Biochemist: A tryptophan on one of the target's helices catches my eye at this site, alongside a strand rich in acidic residues. The target is ribosomal protein L11 methyltransferase from Caldicellulosiruptor bescii, and its partner is a 74-residue minibinder.

Target sequence: MRWYEISIKTTEEAEDAISNILYELGANGVVIEDNEIVTRPNLWDYIDENQFTKKDYARVCAYFPESSNILELTHTIEERLKETAKYIDIGEGKISVSEVNEKDWAEEWKKYYKPVEIGNIVIVPSWEDYKAEGNKTIVKLDPGMAFGTGTHESTILCLEAIQKYVKPGMDVLDVGTGSGILAIAAKKFLARRVLAVDIDEVAVKVAEENARLNGVEIEIKKNDLVEGIEEKFDVVVANIVADIIMRLSRDVKKVLKDDRIFISSGIIEDRLEDVLKSFEKNSLEIVEVKKLGTWCLVVSKKTV

Starting binder sequence: LPPGLRLIYRIRLIMDVPYPDGSGTYRVTYEIVYDEETPFSERLGQLLRILELLNKKGDPEVASDYFNYILQRL

This is the structural model for those sequences.
Amino acid sequence: MRWYEISIKTTEEAEDAISNILYELGANGVVIEDNEIVTRPNLWDYIDENQFTKKDYARVCAYFPESSNILELTHTIEERLKETAKYIDIGEGKISVSEVNEKDWAEEWKKYYKPVEIGNIVIVPSWEDYKAEGNKTIVKLDPGMAFGTGTHESTILCLEAIQKYVKPGMDVLDVGTGSGILAIAAKKFLARRVLAVDIDEVAVKVAEENARLNGVEIEIKKNDLVEGIEEKFDVVVANIVADIIMRLSRDVKKVLKDDRIFISSGIIEDRLEDVLKSFEKNSLEIVEVKKLGTWCLVVSKKTV
Amino acid sequence: LPPGLRLIYRIRLIMDVPYPDGSGTYRVTYEIVYDEETPFSERLGQLLRILELLNKKGDPEVASDYFNYILQRL
């Protein structure tokens, strides 16, 4: 199906009013582009940013079905803009119309995805014919619709921790597996058994596809954290968020072998102290804390 | 621009997203922020994170034209 793209050049003041016009005419969403001039912290007092403020730089865009009467739609928008201009500055108010073929977007973004090196791991999309130099471990990860953690600081921290703590023959549990990247990496570092769990069935399907792309055998299932898991593991890894890490810390010892470790990340530095207090209350001994940007990783050990 | 200033670009995607039970929709806002020195890979990473979040809410085909638009403007 083809779509009409309608784009309106306007002011920041008029963004909301123009967005409402487009919604009332049948748009299911809008894209708003604008900008701002900011001072660097050390020079705030010396520079009047107002002398550099651009007027009429905003743009509001929406999509309408090919079946739409585009001439009538555009005319109606023009009339509504004239009425709006009585009350607010709409700037140029220029309407641009383009036809768009939806089918092509799915392949366009692949041209921009590049391999990422994290220590001895290289993350490579499946459509790239990548030749690793040296003894680097290749992890194939198709971004698909579940890409969001491949290069994030907490994922980098987790991959580095997996390289350090996962040894051949170990059993590994990945909680909140998402794309499966951590479970796949553990298996490529010769973990004996890897179980990956996520509460989201879509994540489970994505992780299964990624495991297949990497030629690794990983047990992947839908599960709420570690609920009902009776097996014990040498390493538990979880890259989720601080609140969920603290919930997991109450039960993670049930799935850890004695003297074994819990690798936890997805912790913003403002929440680190809360997580550390929670680990202490749950008898998890802190082995190591790592930071990258504002993100933290905590390695802990089962004491009791 | 003078060395003490920088230009920040903002792209906001505002979508109506259905409730899982079919009872209606709610409006969500996503934002991409970058400057001239932000690498394209980081800009793209922000867009792909938005796509992942919308895919979990059940209709990535509805959002695909908005993603293509944003991609062309990064």

How do they fit together?

Structural biologist: Every structure and outcome here reflects a computed picture of the interface, with nothing measured at the bench. The binder's first strand pairs with the target backbone from Asn28 to Arg40. Its second helix lies across the target's sheet and reaches that tryptophan, Trp105.

Biochemist: Does p.Ile70Phe in the binder do anything to binding at all?

Structural biologist: Yes, it is predicted to weaken it, so the starting design stays. Both side chains rest against target Val31 from the second helix. With phenylalanine, however, binder Tyr66 loses its packing against target Gly29 and Val30, and binder Asp65 leaves target Tyr63. Despite gains elsewhere, the larger ring may keep the helix from seating properly.

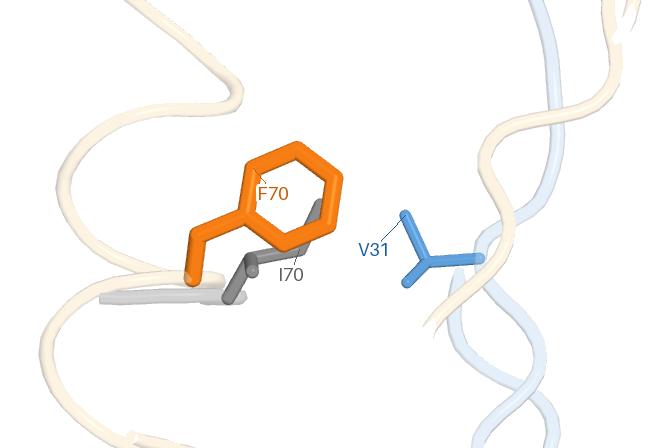
The p.Ile70Phe site and target Val31, with the old binder laid onto the new pose, the old side chain gray, the new one orange and the target residue blue. Here and below, any dashes link polar atoms that lie close in one sampled model; the description keeps to bonds found in a majority of the models.

Biochemist: Is the p.Leu53Asp variant worth synthesizing if my goal is tighter binding?

Structural biologist: Likely so: it is predicted to bind better and becomes the best design so far. Neither residue at this first-helix position keeps a steady contact with the target. Elsewhere, binder Arg10 gains packing against target Asp34 and binder Ile14 against target Tyr23, while binder Pro3 loses a hydrogen bond to target Arg40. The benefit seems indirect, and the contacts don't establish its cause.

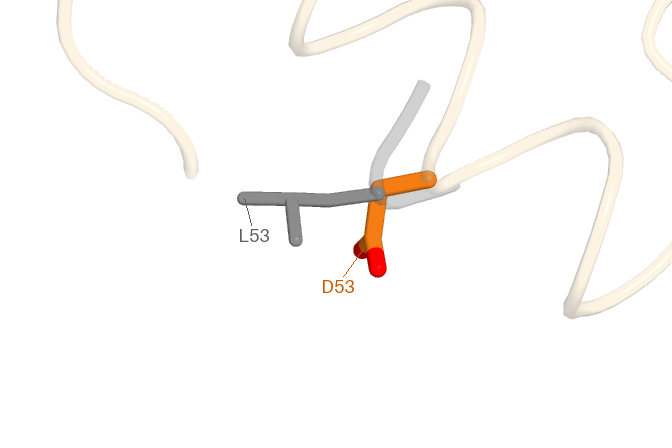
The p.Leu53Asp site, with no target residue near enough to draw.

Biochemist: Following p.Leu48Thr, how does the binder compare with the best design so far?

Structural biologist: It should bind comparably, and leucine stays. From the first helix, leucine touches target Trp109 and Pro143. Threonine instead hydrogen-bonds to target Tyr113 and touches Thr149, while nearby binder residues change partners too. The polar contact may roughly repay the lost hydrophobic ones.

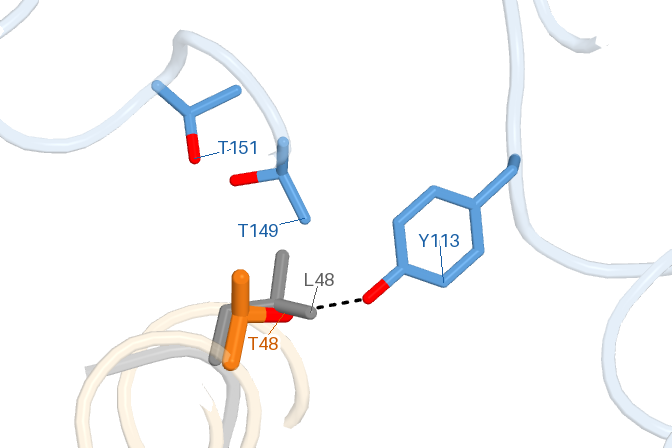
The p.Leu48Thr site with target Tyr113, Thr149 and Thr151, the old binder overlaid on the new pose.

Biochemist: Describe how the p.Ile8Tyr variant binds compared with the best design so far.

Structural biologist: More weakly, by prediction, so isoleucine is kept. Either residue in this first-strand position pairs with the backbone of target Glu36 and touches Val38. However, binder Arg6 loses its packing against target Val38, and more distant contacts go too. Beta-branched isoleucine may support the strand better than a bulky ring does.

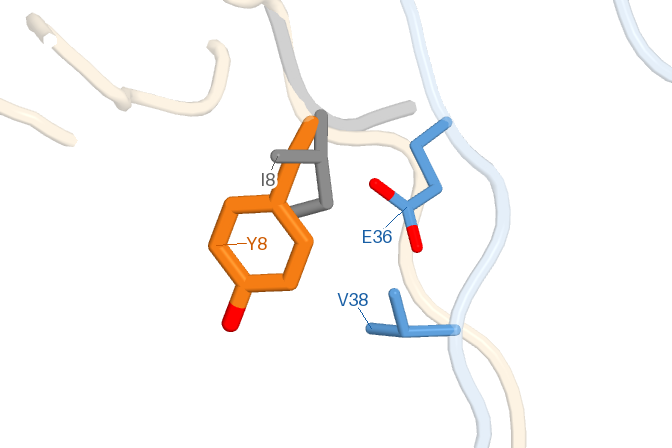
The p.Ile8Tyr site with target Glu36 and Val38, the old binder overlaid on the new pose.

Biochemist: Might p.Tyr66Ile be expected to change binding?

Structural biologist: Yes, far poorer binding is expected, and tyrosine stays. Its ring reaches from the second helix to target Gly29, Val30, Val31, Ala62 and Tyr63, and it hydrogen-bonds to the backbone of Gly29 and Tyr63. Isoleucine holds no lasting contact, and the binder shifts. This pocket appears to need the reach of a ring with a polar tip.

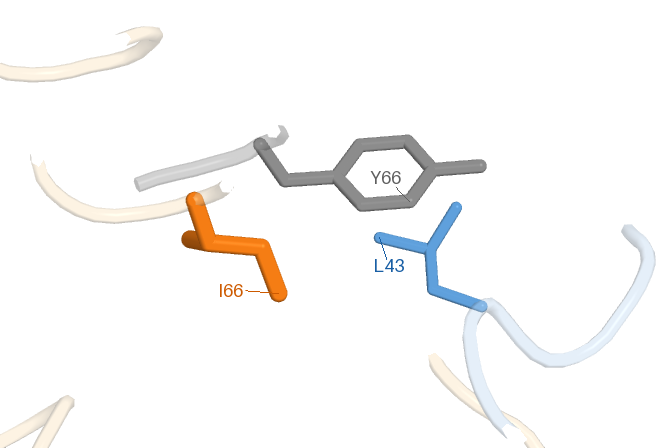
The p.Tyr66Ile site with target Leu43, the old binder overlaid on the new pose.

Biochemist: Does p.Leu1Gly have any effect on binding?

Structural biologist: Yes, modelled binding weakens, so leucine remains. At the binder's amino terminus it touches target Ile37, whereas glycine has no steady partner. Removing the side chain probably uncovers a small hydrophobic patch and loosens the end of the chain.

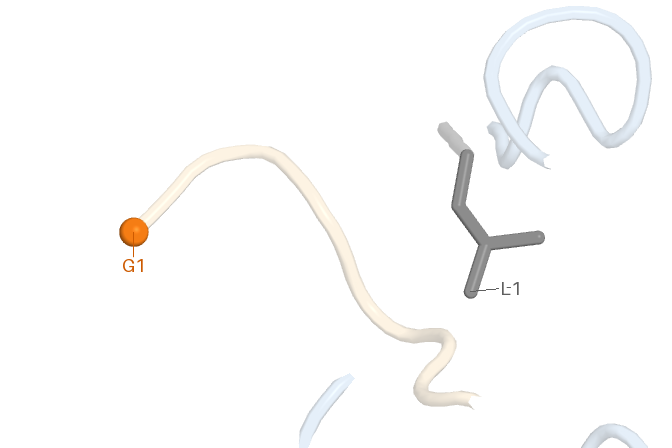
The p.Leu1Gly site, the old binder overlaid on the new pose, with no target residue near enough to draw.

Biochemist: For tighter binding, would p.Arg73Gln be worth making?

Structural biologist: No, it is predicted to bind far worse and is set aside. Arginine, near the end of the second helix, lies against target Glu33 and forms a salt bridge with it, despite the like charge of target Arg59 nearby. Neutral glutamine cannot form that bridge. This is a plausible cause, but the variant's placement is too uncertain to describe its contacts.

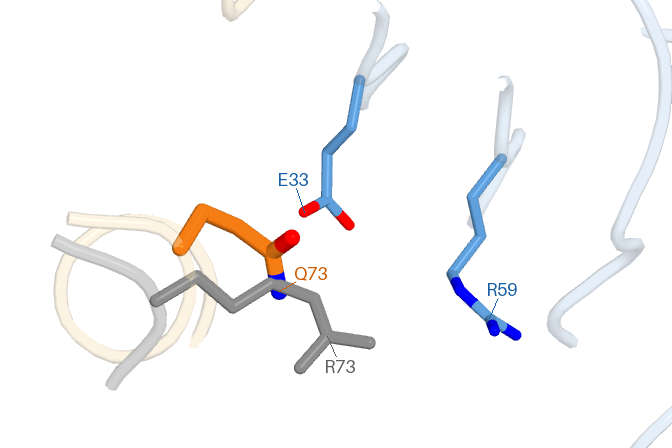
The p.Arg73Gln site with target Glu33 and Arg59, the variant overlaid on the earlier design's pose.

Biochemist: After p.Ile11Val, how does binding compare with the best design so far?

Structural biologist: It is computed to be far worse, so isoleucine stays. That first-strand residue sits against target Glu33, while valine only grazes Val31, Ile32 and Glu33. The binder shifts, its Asp16 loses backbone pairing with target Asn28, and its Ile14 loses packing against target Val30. Valine also suits strands, so I suspect the missing carbon helps set how the two surfaces meet.

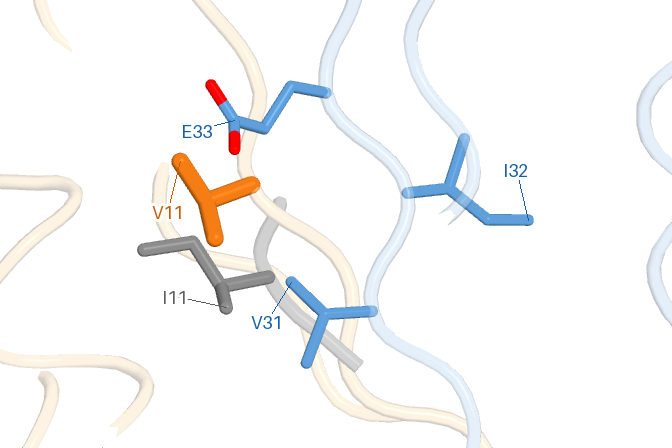
The p.Ile11Val site with target Val31, Ile32 and Glu33.

Biochemist: Describe the binding of the p.Arg12Tyr variant.

Structural biologist: It is predicted to bind much as the best design so far does, and isn't carried forward. Arginine's salt bridges to target Glu15 and Asp34 disappear, but tyrosine retains both backbone pairing and packing with target Ile32. The charge at this strand position seems to add little overall.

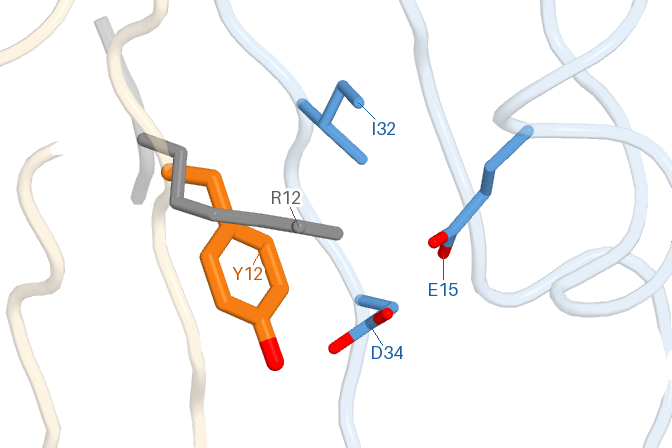
The p.Arg12Tyr site with target Glu15, Ile32 and Asp34.

Biochemist: Might the p.Leu5Glu variant bind any differently?

Structural biologist: Yes, it should bind far more poorly, so leucine is retained. At the start of the first strand, leucine nestles among target Ile37, Thr39, Ile47 and Phe52. Glutamate keeps only Ile37, and binder Pro2 also comes away from target Phe52. Burying a charge in this largely hydrophobic patch is probably too costly.

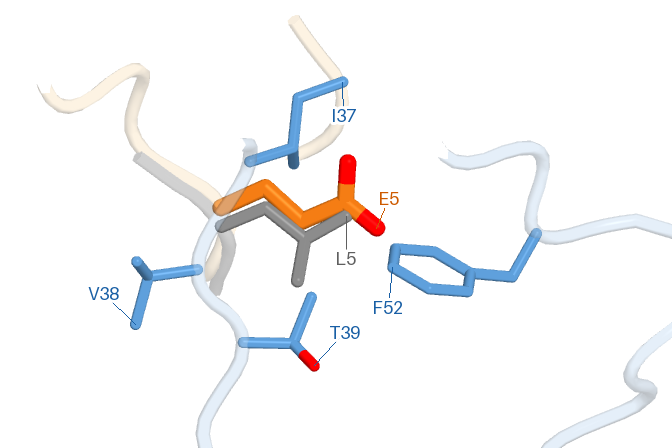
The p.Leu5Glu site with target Ile37, Val38, Thr39 and Phe52, the old binder overlaid on the new pose.

Biochemist: Does p.Ile14Asn do anything to binding?

Structural biologist: Yes, it greatly weakens predicted binding and is dropped. In the first strand, isoleucine lies against target Tyr23 and Val30 while its backbone hydrogen-bonds to both. Asparagine sustains none of this, and the binder adopts a different pose. The hydrophobic side chain may be what holds that backbone in place.

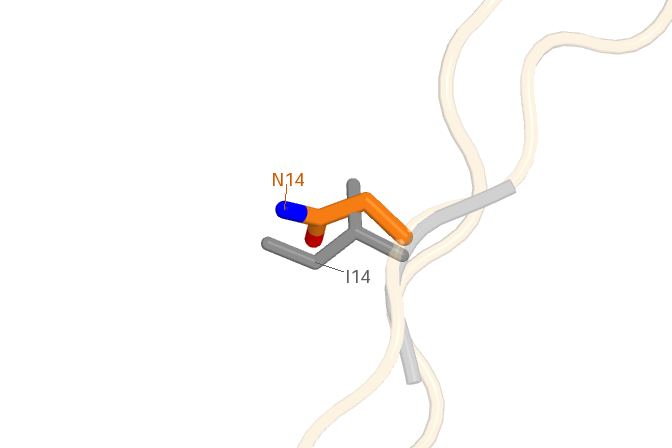
The p.Ile14Asn site, the old binder overlaid on the new pose, with no target residue near enough to draw.

Biochemist: Is p.Pro2Val worth synthesizing for a tighter binder?

Structural biologist: Probably not; predicted binding looks unchanged, and proline stays. In the amino-terminal loop it touches target Phe52, whereas valine merely brushes target Asp45 and Ile47. Proline's contact therefore seems dispensable.

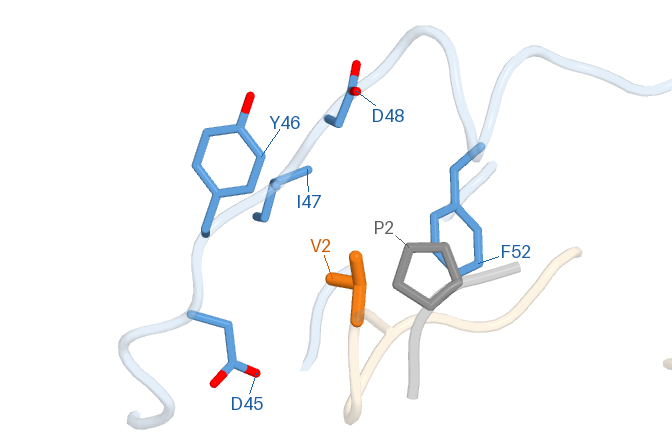
The p.Pro2Val site with target Asp45, Tyr46, Ile47, Asp48 and Phe52.

Biochemist: Following p.Glu52Asp, how does the binder compare with the best design so far?

Structural biologist: It is expected to bind comparably, so glutamate remains. Glutamate reaches from the first helix to target Met145 and Ala146. The shorter aspartate keeps the charge but finds no steady partner, which suggests that those contacts contribute little.

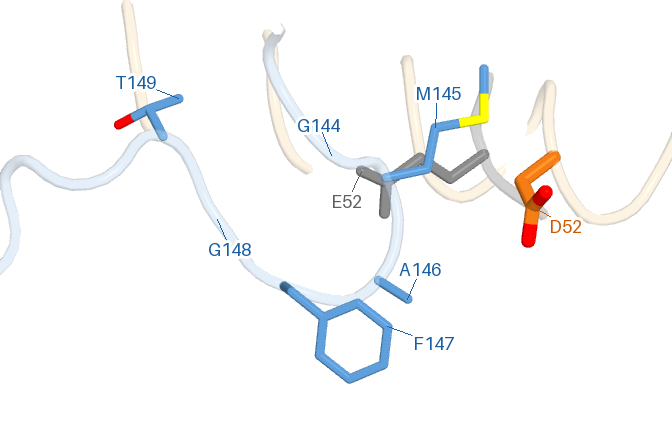
The p.Glu52Asp site with the target stretch from Gly144 to Thr149.

Biochemist: Tell me how the p.Ile8Pro variant binds by comparison.

Structural biologist: Far more weakly in the prediction, so isoleucine stays. The variant cannot be placed reliably on the target. Isoleucine touches target Val38 and pairs with the backbone of Glu36, but proline lacks an amide hydrogen and distorts strands. Together with the tyrosine result, this suggests a need for a compact, strand-favoring residue.

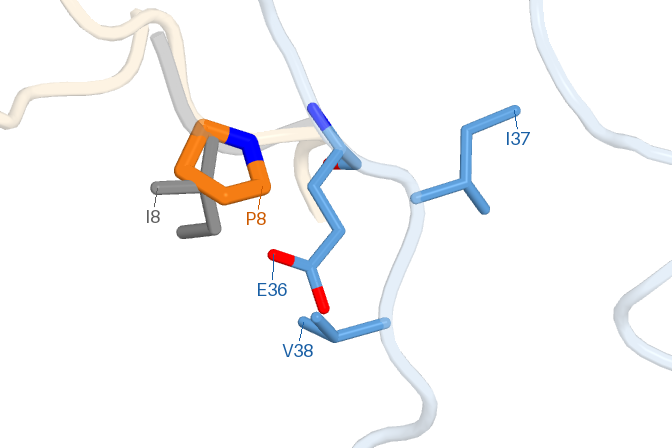
The p.Ile8Pro site with target Glu36, Ile37 and Val38, the variant overlaid on the earlier design's pose.

Biochemist: Might p.Asp65Pro be expected to change binding?

Structural biologist: Yes, it is expected to bind better, and it becomes the best design so far. Early in the second helix, aspartate touches target Trp3 and Tyr63 and hydrogen-bonds to Trp3. Proline gives up that bond but keeps both aromatic neighbors, and binder Ser64 gains a hydrogen bond to target Glu102. A nonpolar ring may suit this surface better than a charge, and proline is often tolerated near the start of a helix.

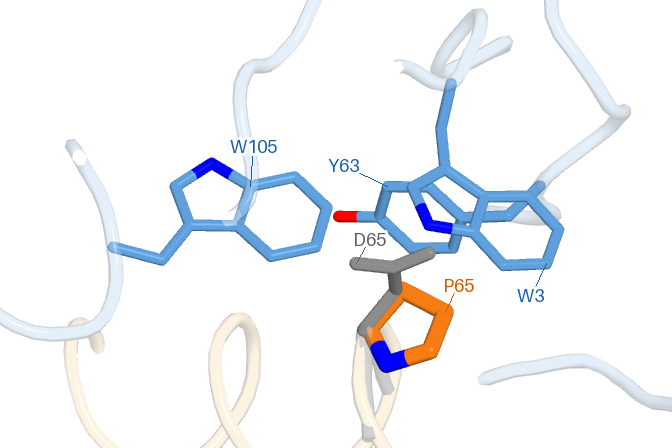
The p.Asp65Pro site with target Trp3, Tyr63 and Trp105, the old binder overlaid on the new pose.

Biochemist: On that background, does p.Arg12Ala affect binding at all?

Structural biologist: Not really; it is predicted to be neutral, and arginine is kept. Alanine loses the salt bridges to target Glu15 and Asp34 and the packing against Ile32, yet still pairs with the Ile32 backbone. Binder Arg10 picks up a bridge to target Glu15, perhaps compensating. As with tyrosine here, the backbone seems to matter most.

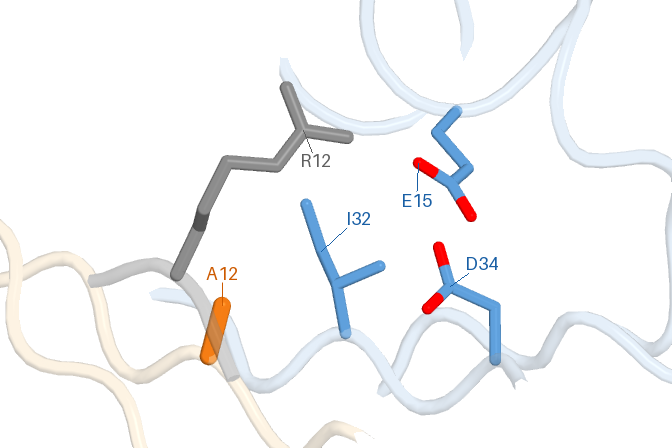
The p.Arg12Ala site with target Glu15, Ile32 and Asp34.

Biochemist: Would p.Pro2Phe be worth making for tighter binding?

Structural biologist: Probably not, since modelled binding is about the same, so proline stays. Phenylalanine forfeits the contact with target Phe52 without settling anywhere else, and binder Arg6 loses packing against target Val38. Like valine, it suggests a tolerant loop position.

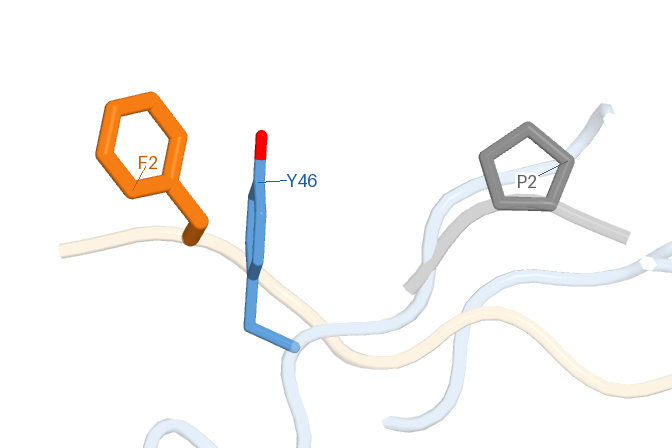
The p.Pro2Phe site with target Tyr46, the old binder overlaid on the new pose.

Biochemist: Which design ranks best overall?

Structural biologist: The one carrying p.Leu53Asp + p.Asp65Pro. It is predicted to bind far better than the start, and its interface is modelled with confidence.

Its sequence: LPPGLRLIYRIRLIMDVPYPDGSGTYRVTYEIVYDEETPFSERLGQLLRILEDLNKKGDPEVASPYFNYILQRL

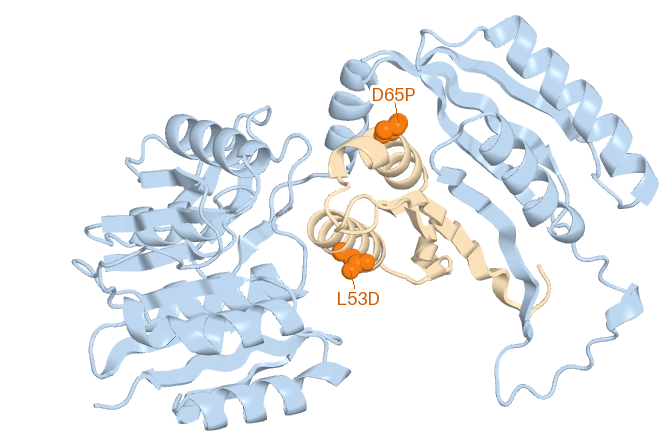
The whole final complex, target pale blue and binder pale orange, with the side chains of p.Leu53Asp + p.Asp65Pro as orange spheres.

Biochemist: So what does this target want from a binder?

Structural biologist: The predictions favor a strand paired along target Asn28 to Arg40 and supported by well-fitted hydrophobic side chains. Binder Leu5 fills the patch around target Ile37 and Phe52, binder Ile14 meets target Tyr23 and Val30, and binder Ile8, Ile11 and the terminal Leu1 all outrank their replacements.

On the binder's second helix, they favor Tyr66 for packing and hydrogen bonding, positively charged Arg73 beside target Glu33, aliphatic Ile70 over target Val31, and Pro65 against target Trp3 and Tyr63. Aspartate is preferred to leucine at binder position 53, for unclear reasons, while positions 2, 12, 48 and 52 tolerate the replacements tried.

They argue against charged or polar residues at the strand's hydrophobic anchors, proline within the paired strand, aromatic bulk at binder positions 8 and 70, a shorter side chain at 11, and giving up the tyrosine at 66 or the charge at 73.